The target is corrinoid adenosyltransferase.

Target sequence: MKIYTRTGDDGTTGLLGAGRVSKAEPRVEAYGSVDELNALLGLVRVADTGRAFEAVVTAAQECLFTLGARLAASGPEMLARLAPLEERDIEALEREIDRLDGTLPPLTQFVLPGGSALAAQLHHARTVCRRAERRVVALSGVSSAEPIVVRYLNRLADLLFVMARAANQSAGVSDTPWTPRPRS

Starting minibinder sequence: GKSREELEAQLMFFEINLGKVKTRAKDLYQVWKKDPEGPEGKEREEMLEVLDAKEKRLEKMIKEVEEKLAQ

Computed backbone of the complex, before any changes:
Amino acid sequence: MKIYTRTGDDGTTGLLGAGRVSKAEPRVEAYGSVDELNALLGLVRVADTGRAFEAVVTAAQECLFTLGARLAASGPEMLARLAPLEERDIEALEREIDRLDGTLPPLTQFVLPGGSALAAQLHHARTVCRRAERRVVALSGVSSAEPIVVRYLNRLADLLFVMARAANQSAGVSDTPWTPRPRS
Amino acid sequence: GKSREELEAQLMFFEINLGKVKTRAKDLYQVWKKDPEGPEGKEREEMLEVLDAKEKRLEKMIKEVEEKLAQ
């Protein structure tokens, strides 16, 4: 591409790079990240041999499928055919967070992700969920993003964290606290 | 006892979690105030009370760590 080869003139690299972010690319990244998260929740269900979280994870997968479809929708006619996310979907996540919190000792420090196999899978899903949230946040500047989706993903990541703690407790494995290195 | 670095990490941990609780409470309050007498109003009010208690507990923990850091 000859336009890009000159100093400042050639590429006016900022013109080609900075001005070319299209709405389609951020939406593809967003719904692809949600799809990946949903697949990871499938792995969580496999690792959850006691089915301790089967109902809540399956409900989250159903919501994620719907919100992924909404992110992929090409216009208002398609969106009208899809159920919207509702406040009760977020509140269901919050109720589960609070229920699990009530069964766990208070946490007073950061923990390293890991422990039991199920907890490790939940922490992996949590980090993918945070990436999906960032992808959806990137859409908010282009008007197609729904704020409720960001809130849902944010809360789901919090739930996955608490579930990982609960999974470790059920497995008799301690969460590993993070100990900061001395600076001096 | 905890090192200064450990106390600073605890402070950061509690402050981050306080921010999360405050965000949940703010969002829920906006939903609740639109329809406080509706079918979900009582449950949302109870959740707001839980969040208020969590907020107060985190504020207490932060104050205790700050006092240790000041010693």
């Amino acid at each position: 591409m000859k336009i890009y080869t000159r100093t400042g003139d050639d590429g006016t690299t900022g013109l080609l790079g900075a001005g070319r972010v299209s709405k389609a690319e951020p939406r593809v990244e967003a719904y692809g990240s949600v799809d990946e998260l949903n697949a990871l929740l499938g792995l969580v269900r496999v690792a959850d041999t006691g089915r301790a979280f089967e109902a809540v994870v399956t409900a989250a997968q159903e919501c994620l499928f719907t919100l992924g479809a909404r992110l992929a929708a090409s216009g208002p006619e398609m969106l009208a055919r899809l159920a919207p996310l509702e406040e009760r979907d977020i509140e269901a996540l919050e109720r589960e967070i609070d229920r699990l919190d009530g069964t766990l000792p208070p946490l007073t420090q950061f923990v390293l992700p890991g422990g039991s196999a199920l907890a490790a899978q939940l922490h992996h899903a949590r980090t993918v969920c945070r990436r999906a949230e960032r992808r959806v946040v990137a859409l908010s500047g282009v008007s197609s993003a729904e704020p409720i989706v960001v809130r849902y993903l944010n809360r789901l990541a919090d739930l996955l964290f608490v579930m990982a703690r609960a999974a470790n407790q059920s497995a008799g494995v301690s969460d590993t606290p993070w100990t900061p290195r001395p600076r001096s | 006892g905890k090192s200064r670095e450990e106390l600073e990490a605890q402070l950061m941990f509690f402050e981050i979690n306080l921010g999360k609780v405050k965000t949940r409470a703010k969002d829920l309050y906006q939903v609740w105030k639109k329809d406080p007498e509706g079918p979900e109003g009582k449950e949302r009010e109870e959740m707001l009370e839980v969040l208020d208690a969590k907020e107060k507990r985190l504020e207490k923990m932060i104050k205790e760590v700050e006092e240790k850091l000041a010693q």

All structures and binding effects described here are computed predictions, not measurements.

Step 1 makes three edits to the binder: glutamate in place of Met12, leucine in place of Val31 and phenylalanine in place of Glu40. The old residues lie against the target's Phe110, against its Glu87 and near its like-charged Glu91, respectively. Predicted binding is reduced, so the starting sequence remains the working design. Glu12 and Leu31 keep those partners and Phe40 reaches target Arg88. The binder's Asp27 and Arg44, however, fit less closely against the target, which may explain the loss.

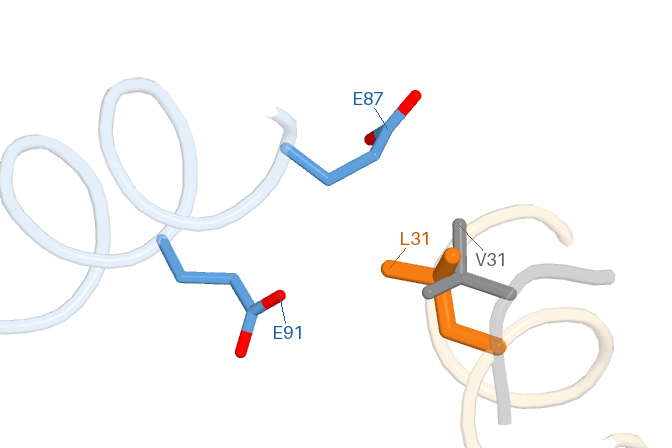
Leucine (orange, new) in place of binder Val31 (gray, old), with target Glu87 and Glu91 (blue). Here and below, any dashes link polar atoms that lie close in one sampled model; only those that persist from model to model count as bonds in the text.

Step 2 puts threonine in place of Glu5, isoleucine in place of Glu6 and glutamine in place of Phe13. Both glutamates touch target Pro180, and Glu5 also meets Pro182 and hydrogen-bonds to the Arg183 backbone. Phe13 rests on the target loop from Leu107 to Phe110. The edits reduce predicted binding and are dropped. Thr5 retains only Pro180, and Ile6 merely grazes Gln109. Gln13 still covers the loop, but binder Gln10 loses its hydrogen bond there, so both target loops appear less firmly held.

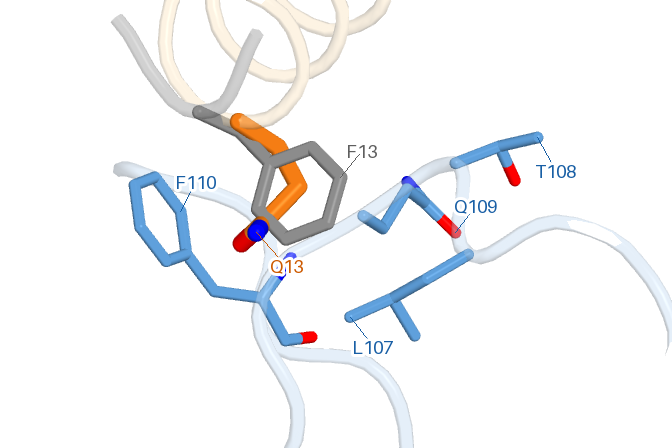
Glutamine in place of binder Phe13, beside target Leu107 to Phe110.

Step 3 tries serine in place of Ala9, tyrosine in place of Phe13 and glutamate in place of Asp27. Ala9 sits against target Trp178 and Pro180, Phe13 covers its loop, and Asp27 forms salt bridges with target Arg151 and Arg155. Predicted binding is reduced, and the working design stays. Glu27 preserves the bridges and Tyr13 adds a hydrogen bond to the target's Leu107 backbone. But Ser9 loses Trp178 and binder Glu6 leaves Pro180, perhaps outweighing the added bond.

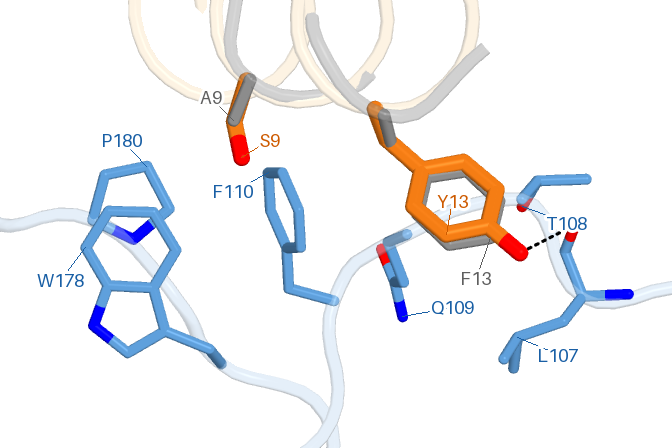
Tyrosine in place of binder Phe13 and serine in place of Ala9, with target Leu107 to Phe110, Trp178 and Pro180.

Step 4 has methionine in place of Gln10, which hydrogen-bonds to the target's Thr108 backbone, and asparagine in place of Arg44, which pairs with target Glu91. Predicted binding is greatly reduced, and neither edit is kept. No reliable bound arrangement emerges. Methionine lacks glutamine's amide and asparagine lacks arginine's charge, so either loss could be responsible.

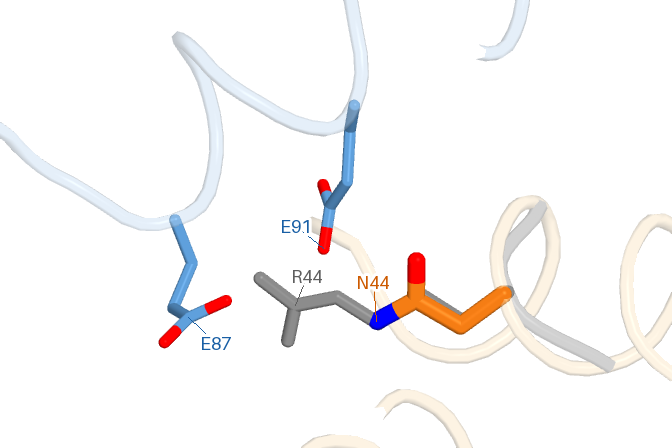
Asparagine in place of binder Arg44, overlaid on the earlier design's pose near target Glu87 and Glu91.

Step 5 combines threonine in place of Gln10, the partner of target Thr108, with alanine in place of Arg24. That arginine bridges to target Glu94 and Asp98 while lying against the like-charged Arg155. With predicted binding sharply reduced, the pair is discarded. The model cannot place the binder with confidence, plausibly because both replacements are too short to reach the old partners.

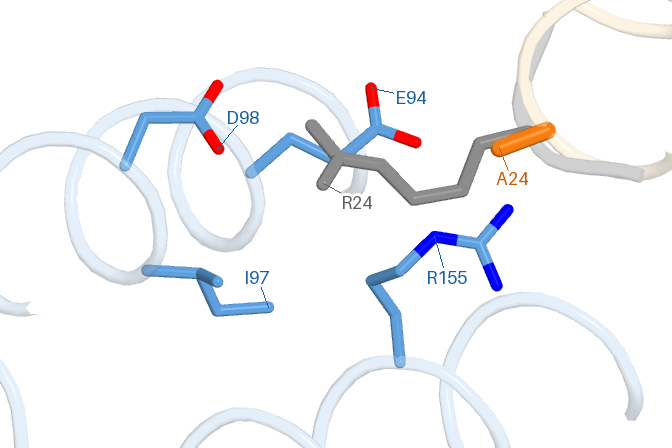
Alanine in place of binder Arg24, overlaid on the earlier design's pose near target Glu94, Asp98 and Arg155.

Step 6 puts serine in place of Leu28, leucine in place of Val31 and arginine in place of Met47. Leu28 only brushes target Glu91, while Val31 touches Glu87 and Met47 touches Glu94. Predicted binding is improved, and this becomes the working design. Ser28 makes no lasting contact, but Leu31 now spans target Glu87 and Glu91. Arg47 forms a salt bridge with Glu91 despite the target's nearby Arg95, and binder Glu40 no longer sits close to Glu91. A better charge match with this acidic helix is a plausible reason, though no edit is tested alone.

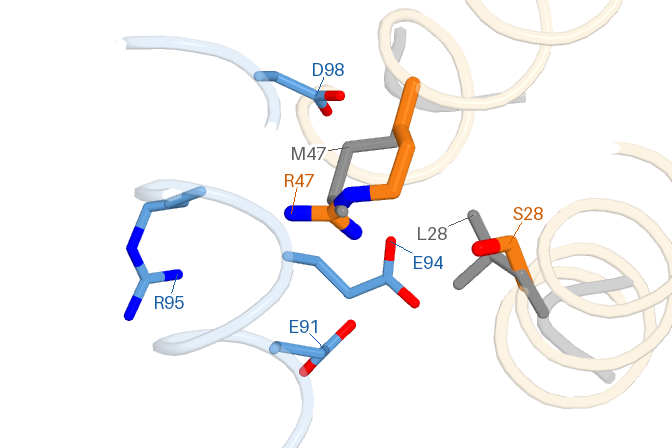
Arginine in place of binder Met47 and serine in place of Leu28, with target Glu91, Glu94, Arg95 and Asp98.

Step 7 returns to glutamate in place of Met12, which touches target Phe110, and phenylalanine in place of Glu40, which now has no stable partner. Together they improve predicted binding, and both join the working design. Glu12 keeps the Phe110 contact, while Phe40 lies against target Arg88, where an aromatic ring can suit the flat, charged side chain. Both edits, with Leu31, fared badly in step 1, so their value seems to depend on having Ser28, Arg47 or both.

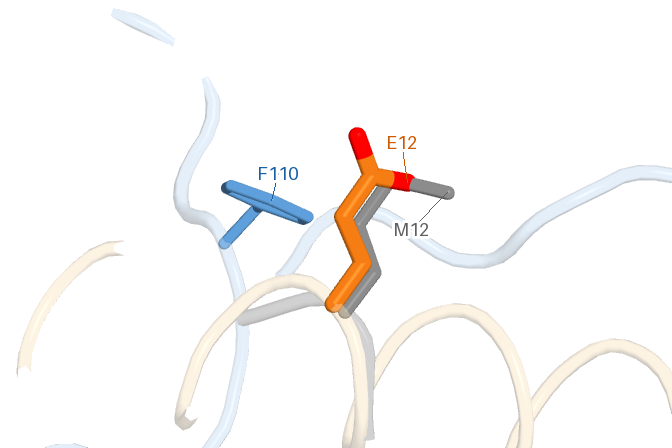
Glutamate in place of binder Met12, beside target Phe110.

Step 8 tests isoleucine in place of Lys20, which pairs with target Asp158, and tyrosine in place of Arg24, which pairs with target Glu94 and Asp98. Predicted binding is greatly reduced, and the edits are set aside. The binder's position becomes uncertain, probably because neither replacement offers these acids a positive charge.

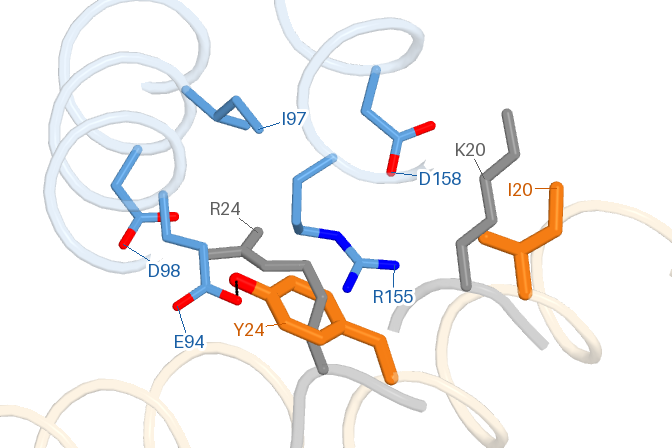
Tyrosine in place of binder Arg24 and isoleucine in place of Lys20, with target Glu94, Asp98, Arg155 and Asp158.

Step 9 puts phenylalanine in place of Glu12, lysine in place of Arg24 and tyrosine in place of Leu31. The old residues meet the target at Phe110, at Glu94 and Asp98, and at Glu87 and Glu91, respectively. The result is strongly reduced predicted binding, so none is retained. Phe12 still touches Phe110, but Tyr31 moves to target Arg151. Lys24 turns to target Asp158, and binder Lys20 loses its bridge there. Keeping a positive charge apparently does not guarantee keeping its partners.

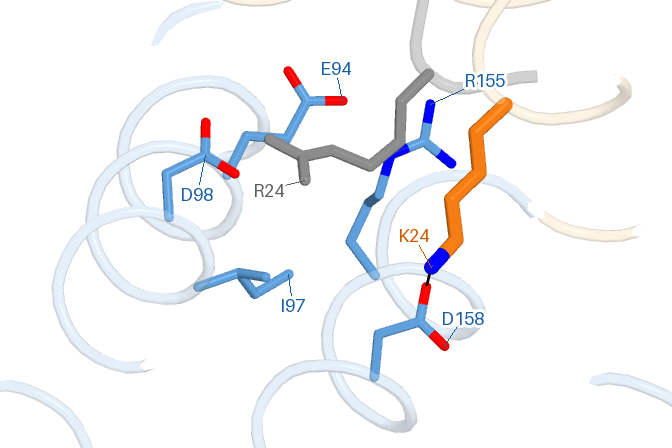
Lysine in place of binder Arg24, with target Glu94, Asp98, Arg155 and Asp158.

Step 10 uses glutamine in place of Glu8, which pairs with target Arg183, and tryptophan in place of Gln10, which bonds to the target's Thr108 backbone. Predicted binding is much reduced, and the working design stands. Gln8 loses steady contact, Trp10 only skims Thr108 and Gln109, and binder Glu5 releases Pro182 and Arg183. The bulky ring seems a poor substitute for a well-placed hydrogen bond.

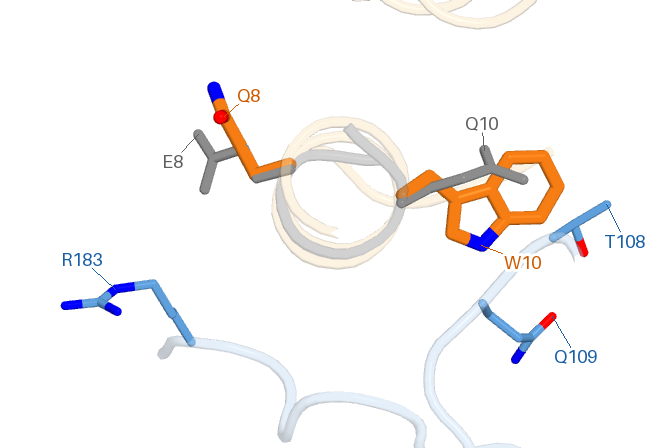
Tryptophan in place of binder Gln10 and glutamine in place of Glu8, with target Thr108, Gln109 and Arg183.

Step 11 pairs glutamine in place of Glu8 with alanine in place of Arg24, removing side chains that bridge to target Arg183, Glu94 and Asp98. These edits reduce predicted binding and are not kept. Neither new residue holds the target, and binder Arg47 trades Glu91 for Asp98. Each edit did worse alongside a Gln10 replacement, which hints that Gln10 matters, although step 5 used an earlier design.

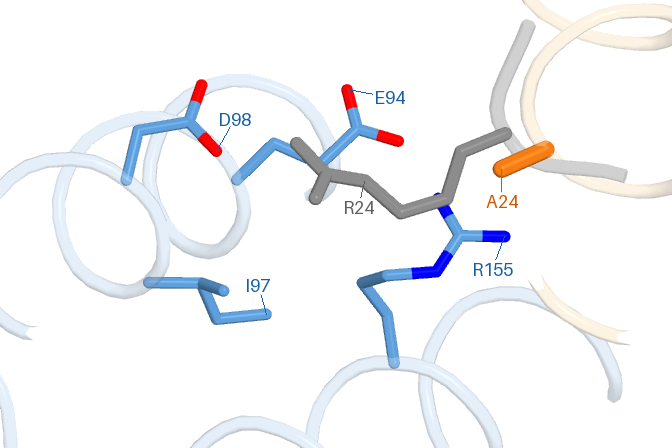
Alanine in place of binder Arg24, with target Glu94, Asp98 and Arg155.

Step 12 places leucine in place of Arg4, glutamate in place of Ala9 and alanine in place of Val50. Arg4 has no regular partner, Ala9 touches target Trp178 and Pro180, and Val50 grazes target Asp98. Predicted binding is reduced, leaving the working design as it was. Leu4 and Ala50 make no steady contact, and Glu9 keeps alanine's partners. The contacts offer no clear explanation, though a charge may be unwelcome on this nonpolar patch.

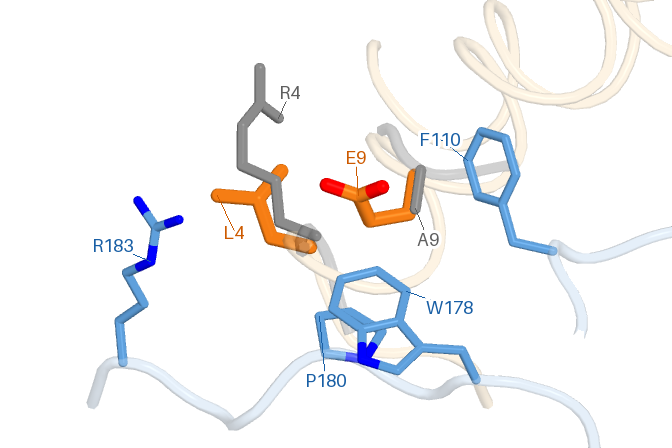
Glutamate in place of binder Ala9 and leucine in place of Arg4, with target Phe110, Trp178, Pro180 and Arg183.

Step 13 has asparagine in place of Ala9, beside target Trp178 and Pro180, and methionine in place of Lys20, the partner of target Asp158. Predicted binding is severely reduced, and both are dropped. Asn9 additionally reaches target Phe110, but binder Glu5 slips off Pro180 and Pro182. Met20 hardly meets target Arg130 or Asp158. Crowding at position 9 and the missing salt bridge may both contribute.

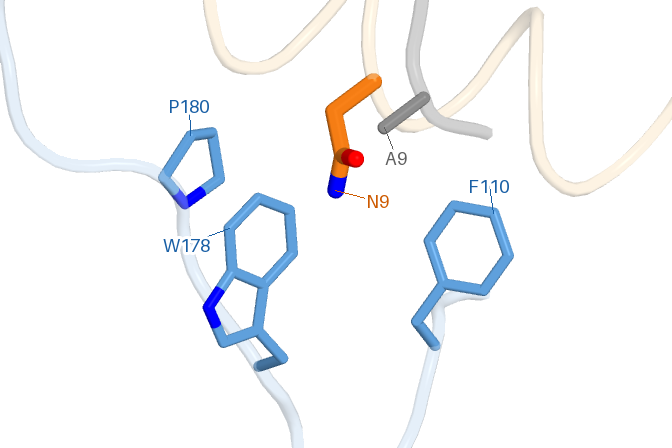
Asparagine in place of binder Ala9, with target Phe110, Trp178 and Pro180.

Step 14 tries leucine in place of Lys20, lysine in place of Arg44 and arginine in place of Lys54. The old residues bridge to target Asp158, to Glu91, and to Asp98 and Asp101, respectively. Again predicted binding is greatly reduced, and nothing carries forward. No dependable complex is modelled. Only the edit at position 20 removes a charge, making it the likeliest cause, in line with steps 8 and 13.

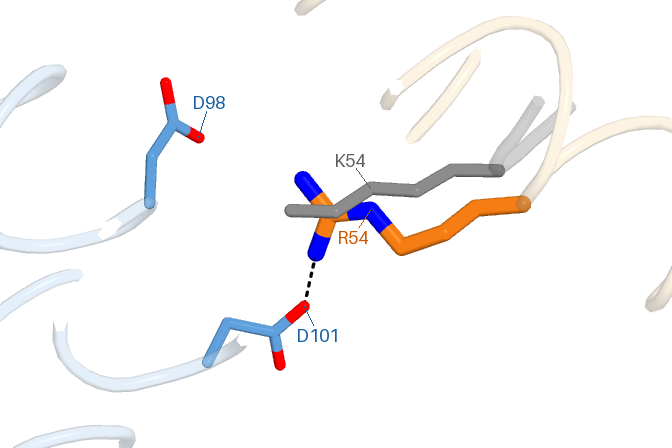
Arginine in place of binder Lys54, with target Asp98 and Asp101.

Step 15 puts aspartate in place of Glu5, serine in place of Phe13 and arginine in place of Leu31. Glu5 holds target Pro180, Pro182 and Arg183, Phe13 covers Leu107 to Phe110, and Leu31 spans Glu87 and Glu91. The three are rejected, as predicted binding is heavily reduced. Asp5 loses Pro182 and the backbone hydrogen bond, while Ser13 loses Leu107 and Thr108. Arg31 bridges to target Glu87 and Glu94 but approaches Arg151 and Arg155. Lost loop coverage and this repulsion probably outweigh the new bridges.

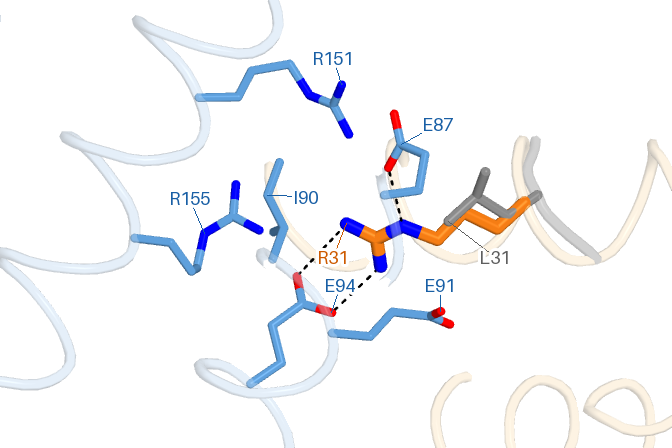
Arginine in place of binder Leu31, with target Glu87, Glu91, Glu94, Arg151 and Arg155.

Step 16 tests leucine in place of Phe14, valine in place of Leu31 and methionine in place of Arg47. Phe14 touches target Thr108, Leu31 meets Glu87 and Glu91, and Arg47 now bridges to Glu91 and Glu94. Predicted binding is essentially unchanged, and the working design is retained. Leu14 keeps Thr108, Val31 keeps Glu87, and Met47 touches Glu94. Added contacts from binder Gln10 to Thr108 and from Arg44 to Glu91 may compensate for the lost bridges. Reversing two edits from step 6 at no clear net cost cautions against crediting Arg47 alone.

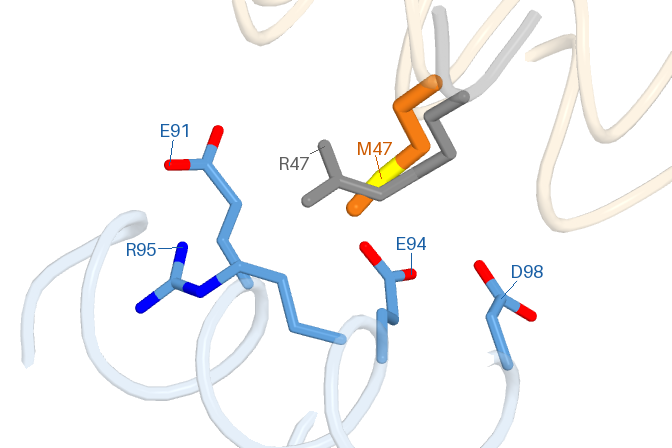
Methionine in place of binder Arg47, with target Glu91, Glu94, Arg95 and Asp98.

The best design is the one from step 7, carrying Glu12, Ser28, Leu31, Phe40 and Arg47. Its predicted binding is greatly improved over the start, and its interface is modelled with confidence.

Final sequence: GKSREELEAQLEFFEINLGKVKTRAKDSYQLWKKDPEGPFGKEREERLEVLDAKEKRLEKMIKEVEEKLAQ

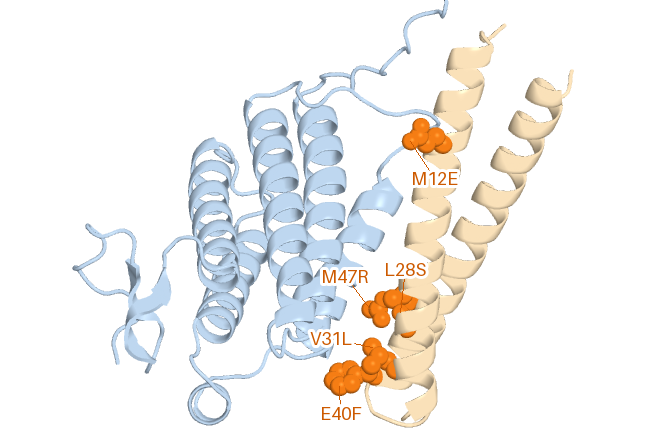
The final complex, with the target pale blue, the binder pale orange and side chains that differ from the start as orange spheres.

Against the target's loops, the predictions favor a binder whose first helix offers Gln10 to the Thr108 backbone, a large ring at position 13 to Leu107 through Phe110, and a small, nonpolar Ala9 to Trp178 and Pro180. Acidic side chains at binder positions 5 and 8 hold target Arg183.

Against the target's helices, they favor matched charges: binder Lys20 for Asp158, Arg24 for Glu94 and Asp98, and Asp27 for Arg151 and Arg155. The binder's second helix adds Arg44 and Lys54 for the acids from Glu91 to Asp101, Glu43 for Arg95 and Phe40 for Arg88. Positions 14, 31 and 47 allow some latitude, with a modest aliphatic residue suiting 31.

Although every edit was tested in combination, the predictions argue against replacing Gln10 or Arg24, removing the charge at position 20, shortening Glu5, or putting polar residues at 9 or 13.